# An antibody Fv against a fungal cupin

The surface that the binder covers is a patch of strands and loops, mixing hydrophobic and charged side chains, on a Cupin type-2 domain-containing protein from Xylariales. Every structure and binding verdict here comes from computation, and none from experiment.

Target, possibly one domain of the full protein: MDITIDENEPEDSVDRYAMDTYVSGEEQLFIPPHWHKNHAEYLTVLEGRMEVSLDGQKVIVEAGDPPVLVARRVVHSIKSFEGERLVFRERPDPAGLYKAL

Starting antibody Fv: VH: DVQLQESGPSLVKPSQTLSLTCSVTGDSDTKIFWSWIRKFPGNRLEYMGYVYVNGVAVYNPSLKSRISITRDTSKNQYYLDLNSVTTEDTATYYCANFPGRYWGQGTLVTVSA VL: DIVLTQSPATLSVTPGNSVSLSCRASQSVGNLVHWYQQKSHESPRLLIKAANKLMSGIPSRFSGSGSGTDFTLSINSVETEDFGMYFCQQTLHPNQTFGGGTKLEIK

Structure prediction before any mutation:
């Protein structure tokens, strides 16, 4: 997991803070269903693909797809595929370090 | 294969709402993102926004106060409403799936008094 | 907003020669730059996804490279059917943007 801060962006910019998660393919990532009260987030696949569930609706997101907006209080889960590399980025809205600490 | 077709008026008066429909045929895959893109005179492309399969739309911030992108999944149709148009909204409007593999043929909309 | 600057604005080439088209981003966009071709009176056609992934049905003379802020579309041995406009697009940020385009024309 890598955290990126673009200090040229305003503090409230969705482009300022990012958290990148790397899955080597030797393990399978599963982030169980949960939701966030105080922020939305954009999910962007940088390499590979992942399954995202949004209030129970499952979709496959792959590199090149536009960011998926997960609104506040939307139940979501993330699952990687066995044997496949995955890199994805999370960006909170409003901006902040909600997951870094 | 997926086929996209834009429909709507070709002439709109300033201050009115521009309303376009994108009709999608040949694909029942609901995992595809659907977007609206416009091309101004002079070959400048502008991304207007997209709607994700769950109905959530993401908009270009410069248009956010006057744009709406919606869908009717029972008809496989996606809609663009752009309020309060000016002559600067004159462009060819495209609907496309993301990552832009399938595009409609485009429809020229002229905003003129 | 992330500005994508394409250069040159116009590129004149004799068929059979190779060319490179530049797309430069005002800040890093990772590898999420896509290349489109648009010929006169046609809709755009996606050539390259995610910097370097050639789309199915696109001739192998097209290739893409780069990451971060500097991206290149290369056409090895340009054919007459390749003339037209070329656009880059970034999709890393929610406010997606296109470059201003490069016109590829016959010399």
């Amino acid at each position: 997991m890598d955290i990126t801060i673009d200090e040229n962006e305003p503090e409230d910019s969705v482009d300022r803070y990012a958290m990148d998660t790397y899955v080597s393919g030797e393990e399978q990532l599963f982030i169980p269903p949960h939701w966030h009260k105080n922020h939305a987030e954009y999910l962007t696949v940088l390499e590979g693909r992942m399954e995202v569930s949004l209030d129970g609706q499952k979709v496959i997101v792959e590199a090149g797809d536009p960011p998926v907006l997960v609104a506040r209080r939307v139940v979501h889960s993330i699952k990687s595929f066995e044997g496949e590399r995955l890199v994805f980025r999370e960006r909170p809205d409003p901006a902040g370090l909600y997951k870094a600490l | 294969d997926v086929q996209l077709q834009e429909s709507g008026p070709s002439l709109v008066k300033p201050s009115q709402t521009l309303s376009l429909t994108c009709s999608v045929t040949g694909d029942s895959d609901t995992k595809i993102f659907w977007s609206w893109i416009r091309k101004f005179p002079g070959n400048r492309l502008e991304y207007m926004g997209y709607v994700y399969v769950n109905g959530v739309a993401v908009y270009n911030p410069s248009l956010k106060s006057r744009i709406s992108i919606t869908r009717d999944t029972s008809k496989n149709q996606y809609y663009l409403d752009l309020n309060s148009v000016t002559t600067e909204d004159t462009a060819t409007y495209y609907c496309a799936n993301f990552p832009g593999r399938y595009w409609g043929q485009g429809t020229l909309v002229t905003v003129s008094a | 907003d992330i500005v994508l600057t394409q250069s040159p604005a116009t590129l004149s080439v004799t068929p059979g020669n190779s060319v490179s088209l530049s797309c430069r981003a005002s800040q890093s966009v990772g590898n999420l730059v896509h290349w489109y071709q648009q010929k006169s009176h046609e809709s755009p056609r996606l050539l390259i996804k995610a910097a370097n992934k050639l789309m199915s049905g696109i001739p192998s003379r097209f290739s893409g490279s780069g990451s971060g802020t500097d991206f290149t579309l290369s056409i090895n041995s340009v054919e007459t059917e390749d003339f037209g406009m070329y656009f880059c697009q970034q999709t890393l940020h929610p406010n997606q943007t296109f470059g201003g385009g490069t016109k590829l024309e016959i010399k």

The prefixes H: and L: mark the binder's heavy and light chains, each numbered sequentially rather than by an antibody scheme. Unprefixed residues belong to the target. Each variant is built on and compared with the baseline, the best design so far.

## The H3 and L3 loops

Variant 1. H:F98 packs on D65 and P66, while L:H93 rests against D15 and hydrogen-bonds to it. What follows from F to S at position H:98 together with H to E at position L:93?

Result: Predicted binding is improved, and both mutations enter the baseline. H:S98 only grazes P66, L:E93 lies near the like charges of D6, E9 and D15, and L:P94 loses V14. These contacts do not explain the gain, and neither mutation can be credited alone.

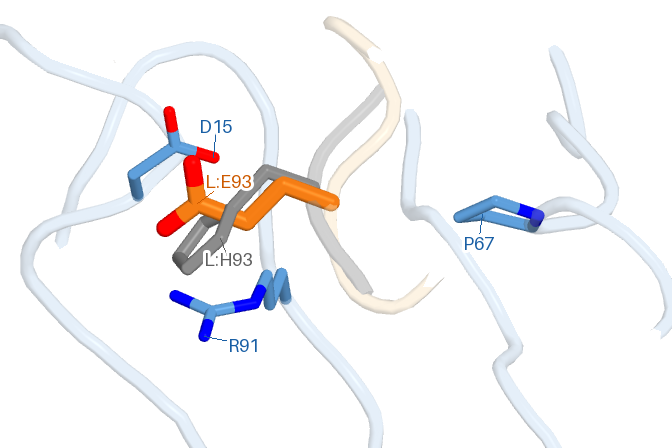
H to E at position L:93 near D15, P67 and R91, with the old side chain gray, the new one orange and target residues blue. In every panel, a dashed line is a polar contact in that particular model; the description keeps to bonds found in a majority of the models.

## The L1 and H2 loops

Variant 2. L:L32 packs on A63. What does L to Y at position L:32 do?

Result: The mutation is predicted to be severely damaging and is dropped. The model cannot place this variant with confidence, so its contacts are unknown. One possibility is that the rigid ring needs more room than this site offers.

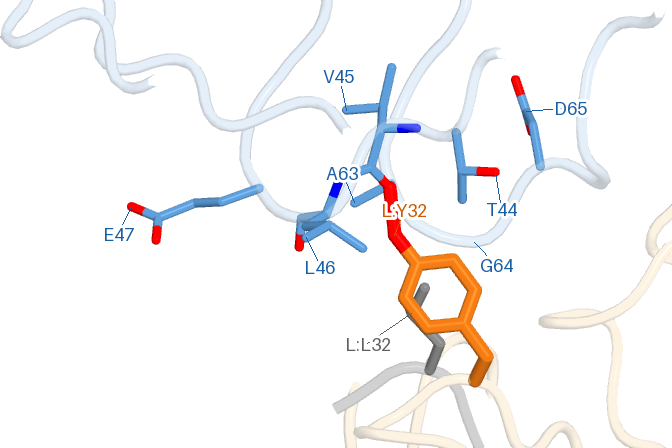
L to Y at position L:32, with L46, A63 and G64.

Variant 3. H:Y52 lies on V68, and H:V58 on Y42 and L69. How do Y to H at position H:52 and V to F at position H:58 fare?

Result: Predicted affinity decreases, so the baseline stays. H:H52 touches V59 instead of V68, and H:F58 keeps Y42 but loses L69. Poorer coverage of the hydrophobic V68 and L69 is a plausible cause, though either mutation could be responsible.

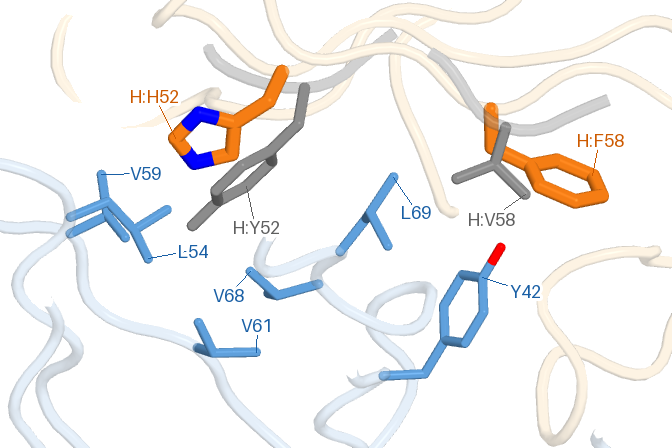
Y to H at position H:52 and V to F at position H:58, with Y42, V59, V68 and L69.

Variant 4. L:G30 makes no steady target contact. What is the effect of G to F at position L:30?

Result: The calculation favors this variant, which becomes the baseline. The ring packs on L46 and R89, probably burying surface that glycine leaves uncovered. L:H34 also gains a hydrogen bond to the G64 backbone, and L:E93 no longer sits near D6 and E9, but both shifts also occur in the disfavored variant 3.

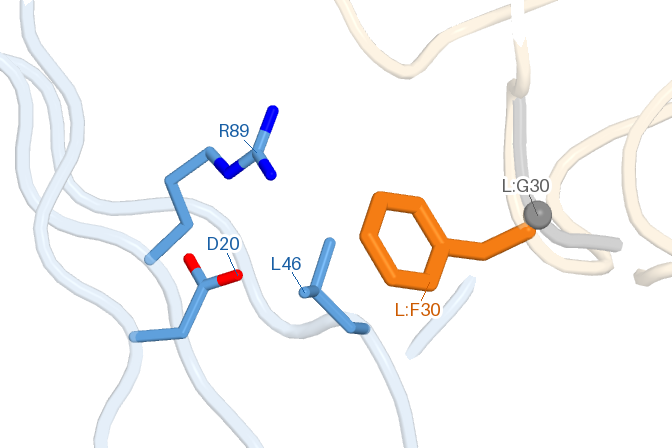
G to F at position L:30, with D20, L46 and R89.

Variant 5. H:Y52 touches V68, and L:F30 touches L46 and R89. What happens with Y to F at position H:52 and F to E at position L:30?

Result: Predicted binding is essentially unchanged, and neither mutation is kept. H:F52 contacts L54, V59 and V68. L:E30 retains both packing partners and forms a salt bridge with R89, perhaps offset by nearby D20. Reaching L46 and R89 may matter more than being aromatic.

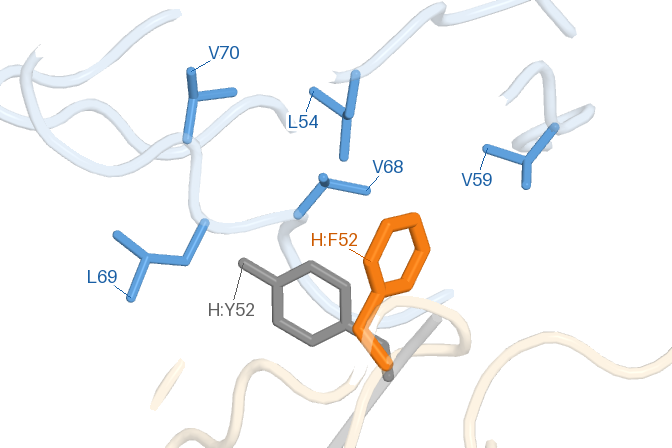
Y to F at position H:52, with L54, V59 and V68.

Variant 6. H:N54 brushes the target's L54, and L:L32 now packs on L46 and A63. What comes of N to T at position H:54 with L to P at position L:32?

Result: The pair is predicted to impair binding and is discarded. H:T54 packs on L54, but L:P32 gives up both partners and merely skims G64, while L:F30 loses R89. Proline's short reach and constrained backbone are the likelier culprits.

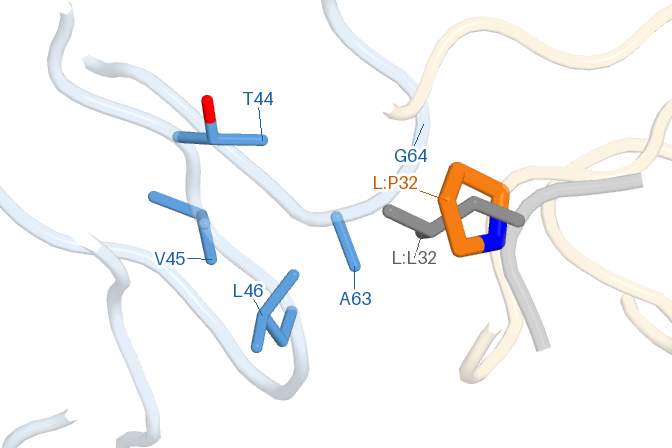
L to P at position L:32, with L46, A63 and G64.

## Around the target's A63–P67 loop

Variant 7. H:K31 has no stable contact, and L:Q96 touches P66 lightly. How does the design respond to K to L at position H:31 and Q to F at position L:96?

Result: Both are predicted to be tolerated, without displacing the baseline. H:L31 remains out of contact, while L:F96 packs on P66 and P67. H:Y50 and H:Y52 gain contacts with these prolines, but H:F33 loses V68, H:S98 loses P66 and H:P99 loses G64. Gains and losses may cancel.

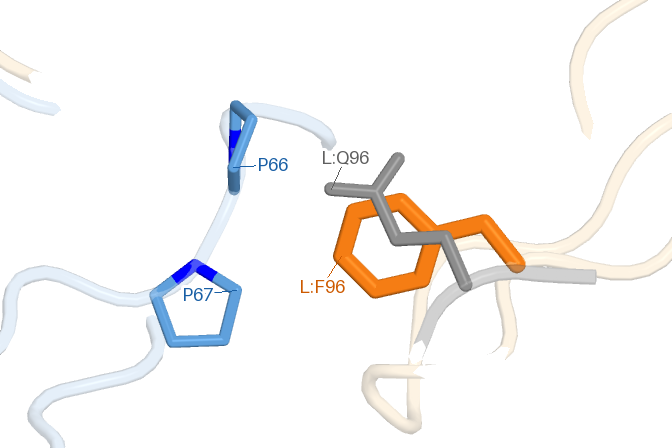
Q to F at position L:96, with P66 and P67.

Variant 8. L:L32 rests on L46 and A63, L:T91 hydrogen-bonds to the G64 backbone, and L:L92 grazes T44, L46, P67 and R89. What about L to H at position L:32, T to P at position L:91 and L to V at position L:92?

Result: This combination is disfavored by the calculation and set aside. L:H32 keeps its partners and adds a hydrogen bond to the L46 backbone, while L:V92 grazes only T44 and P67. L:P91 packs on G64 but cannot donate a hydrogen bond, and L:K49 loses its salt bridge with D65. A weakened hold on this loop may outweigh a new salt bridge between L:E93 and R91.

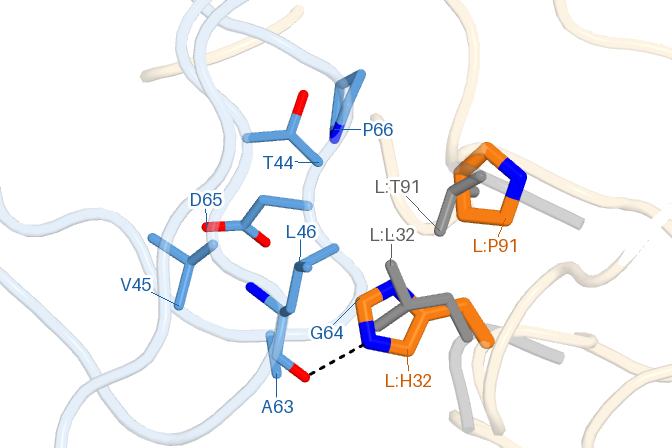
L to H at position L:32 and T to P at position L:91, with L46, A63 and G64.

## The H2 loop and its partners across the interface

Variant 9. H:V53 packs on Q57. What does V to L at position H:53 change?

Result: Predicted affinity holds level, and valine stays. Leucine reaches V59 as well as Q57, but L:H34 loses its hydrogen bond to G64, and L:K49 loses G64 and D65. The extra packing appears to bring no net benefit.

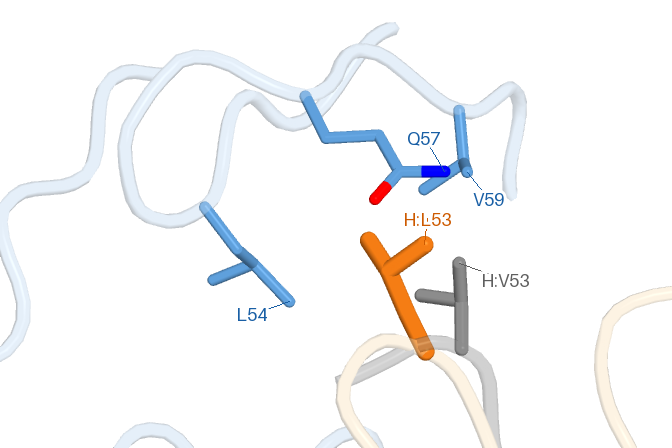
V to L at position H:53, with L54, Q57 and V59.

Variant 10. H:N54 brushes L54, H:V56 packs on L69, and L:Q96 brushes P66. What is the outcome of N to L at position H:54, V to A at position H:56 and Q to I at position L:96?

Result: Predicted affinity increases, and all three join the baseline. H:L54 packs on L54 and Q57, H:A56 keeps L69, and L:I96 packs on P66. L:E93 gains a salt bridge with R91, although the light-chain losses of variant 9 recur. Replacing loosely touching amides with hydrophobic side chains plausibly helps, but no mutation is isolated.

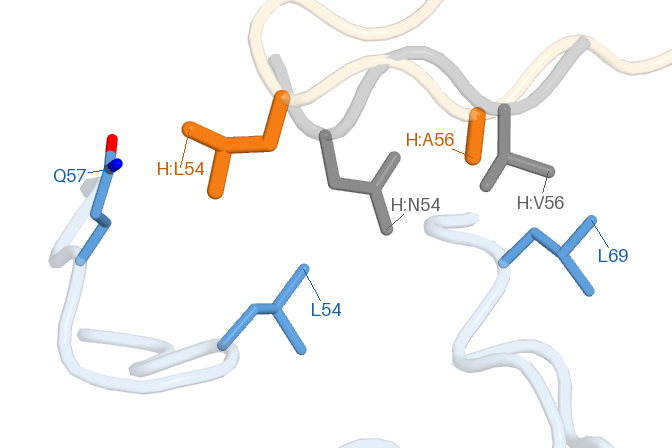
N to L at position H:54 and V to A at position H:56, with L54, Q57 and L69.

Variant 11. H:I32 contacts V59, H:L54 contacts L54 and Q57, and H:A56 contacts L69. How do I to V at position H:32, L to Q at position H:54 and A to T at position H:56 compare?

Result: The calculation shows no clear preference, so the baseline stands. V59, L54 and L69 stay covered, H:Q54 loses Q57, and the L:L92 backbone gains a hydrogen bond to T44. Position H:54 apparently need not be strictly hydrophobic.

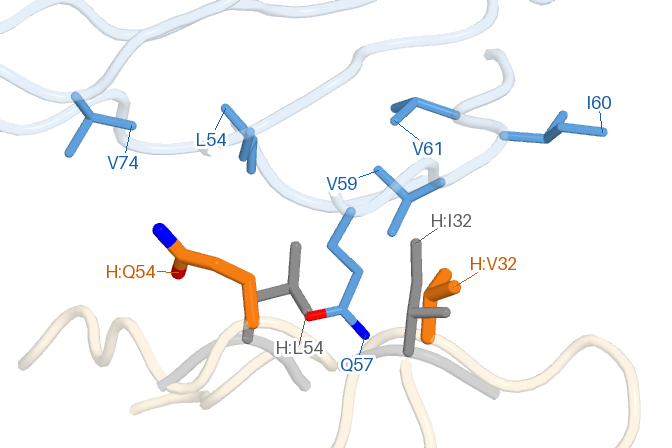
L to Q at position H:54 and I to V at position H:32, with L54, Q57 and V59.

Variant 12. In this baseline, H:V53 only skims V59. What does V to L at position H:53 do here?

Result: Predicted binding is about the same, and the mutation is not adopted. Leucine packs on Q57, while H:Y52 adds packing on L69 and a hydrogen bond to its backbone. The contacts do not show why no gain follows.

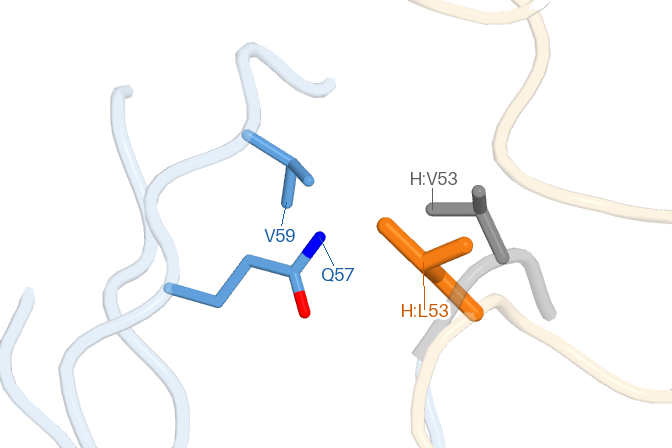
V to L at position H:53, with Q57 and V59.

Variant 13. L:L92 lightly touches T44, L46, P67 and R89. What follows from L to F at position L:92?

Result: Phenylalanine is predicted to be tolerated but is not kept. It packs on L46 and R89, and its backbone hydrogen-bonds to R91. However, L:F30 loses R89, and L:E93 loses its salt bridge. The two rings may compete for one patch.

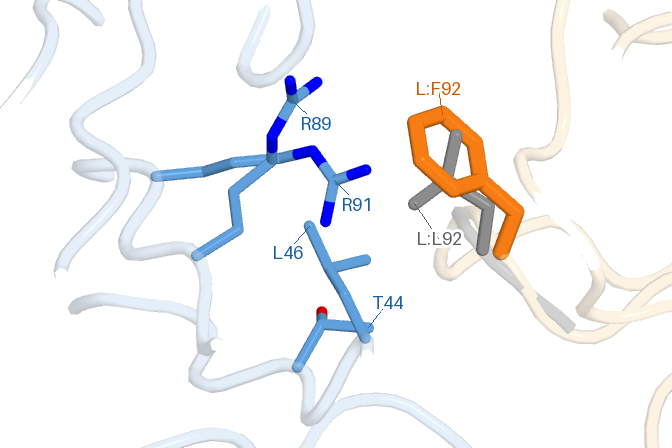
L to F at position L:92, with L46, R89 and R91.

Variant 14. H:V53 skims V59, and H:L54 rests on L54 and Q57. What happens with V to L at position H:53 and L to K at position H:54?

Result: Predicted affinity hardly moves, leaving the baseline in place. H:K54 only grazes Q57, and H:Y52 loses L54, but H:L53 now packs on both target residues. One position may be covering for its neighbor.

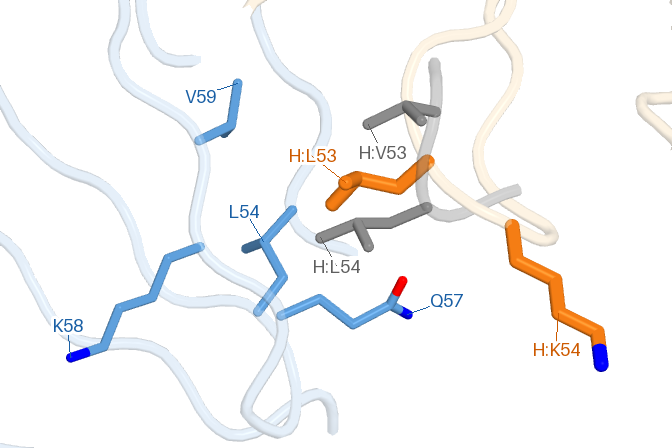
V to L at position H:53 and L to K at position H:54, with L54, Q57 and V59.

Variant 15. H:V53 and H:L54 start from those same contacts, and L:E93 pairs with R91 near D15. What comes of V to A at position H:53, L to V at position H:54 and E to P at position L:93?

Result: Predicted binding is sharply reduced, and the variant is dropped. H:A53 has no steady contact, while H:V54 packs on L54, Q57 and V59. L:P93 trades the salt bridge for packing on T44 and P67, and heavy-chain contacts around P66 and V68 rearrange. Variant 13 loses that bridge without penalty, so proline distorting its loop is a better guess, though untested alone.

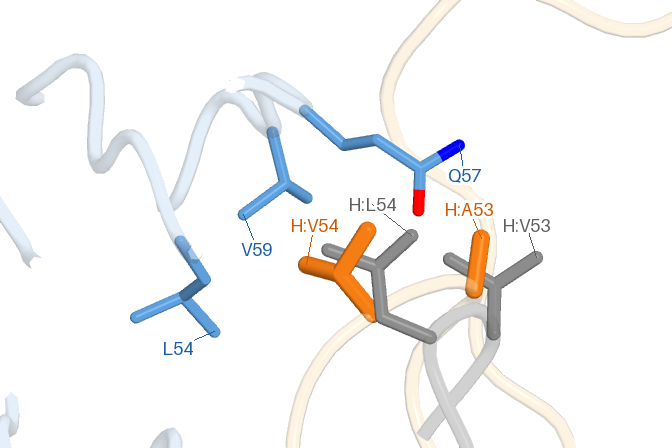
L to V at position H:54 and V to A at position H:53, with L54, Q57 and V59.

Variant 16. H:G55 has no lasting target contact. What is the effect of G to N at position H:55?

Result: The mutation is predicted to be neutral, and glycine remains. Asparagine makes no steady contact either, which probably explains the indifference, although H:Y52 gains a hydrogen bond to the L69 backbone and H:V53 reaches Q57.

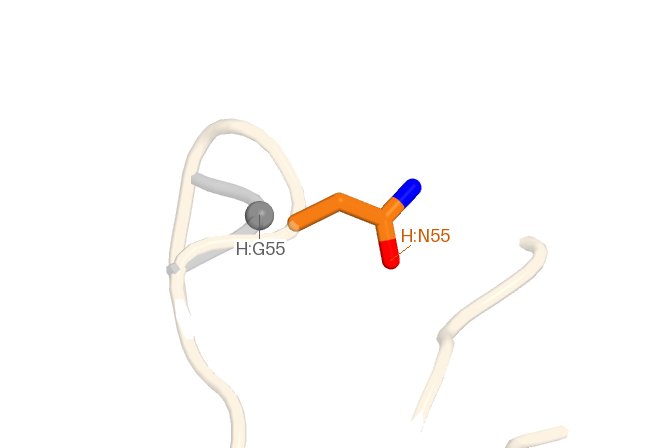
G to N at position H:55, with no target residue close enough to draw.

Variant 17. H:I32 packs on V59, H:V53 skims it, and H:A56 packs on L69. How do I to V at position H:32, V to L at position H:53 and A to T at position H:56 fare?

Result: Predicted binding is effectively unchanged, and none is carried forward. H:V32 lets go of V59, H:L53 covers L54, Q57 and V59, and H:T56 keeps L69. Packing seems to be redistributed rather than added.

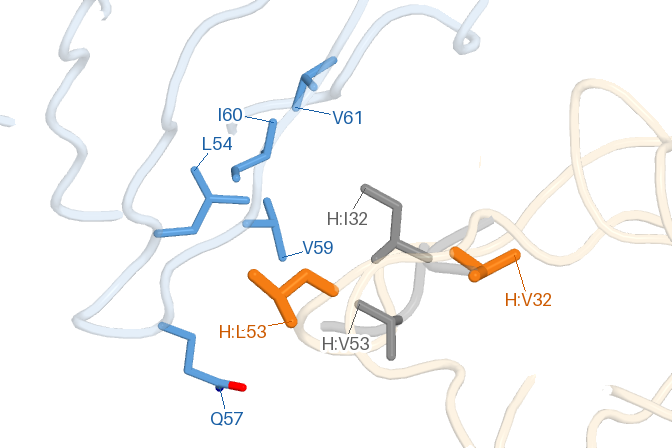
V to L at position H:53 and I to V at position H:32, with L54, Q57 and V59.

## The interface as a whole

The best design is variant 10, which combines H:L54, H:A56, H:S98, L:F30, L:E93 and L:I96. Its predicted binding is greatly improved over the start, and its interface is modelled with confidence.

Final sequence: VH: DVQLQESGPSLVKPSQTLSLTCSVTGDSDTKIFWSWIRKFPGNRLEYMGYVYVLGAAVYNPSLKSRISITRDTSKNQYYLDLNSVTTEDTATYYCANSPGRYWGQGTLVTVSA VL: DIVLTQSPATLSVTPGNSVSLSCRASQSVFNLVHWYQQKSHESPRLLIKAANKLMSGIPSRFSGSGSGTDFTLSINSVETEDFGMYFCQQTLEPNITFGGGTKLEIK

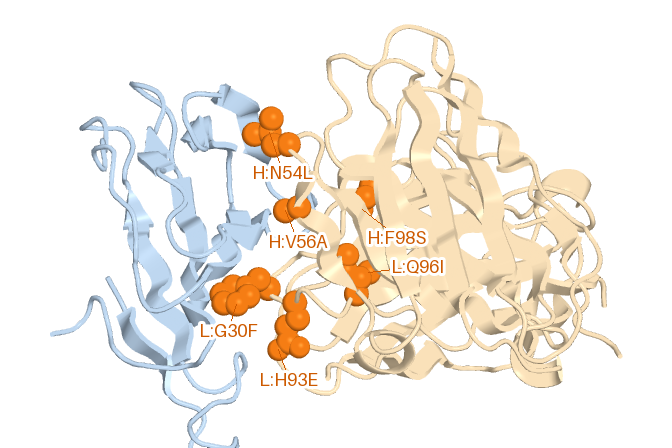
The final complex, with the target pale blue, the binder pale orange and side chains that differ from the start as orange spheres.

The predictions favor a side chain at L:30 that reaches L46 and R89. Phenylalanine there is the only gain traced to a single mutation, and glutamate appears to substitute. Beside it, they favor leucine at L:32, against L46 and A63.

The target's central loop is held by H:F33, H:Y50, a small H:S98 and a hydrophobic L:I96 around P66, and by a hydrogen bond from L:T91 to the G64 backbone. Charge pairs link L:K49 to E62 and L:E93 to R91.

On the hydrophobic strands, the predictions favor tyrosine or phenylalanine at H:52, over L54, V59 and V68, and valine at H:58, over Y42 and L69. Positions H:53 to H:56 accept several side chains, with little predicted reward for further packing.

The clearest mutation to avoid is tyrosine at L:32. Proline at L:32, L:91 or L:93, histidine at L:32, and the pairing of H:H52 with H:F58 also appear only in disfavored variants, although their individual costs remain unresolved.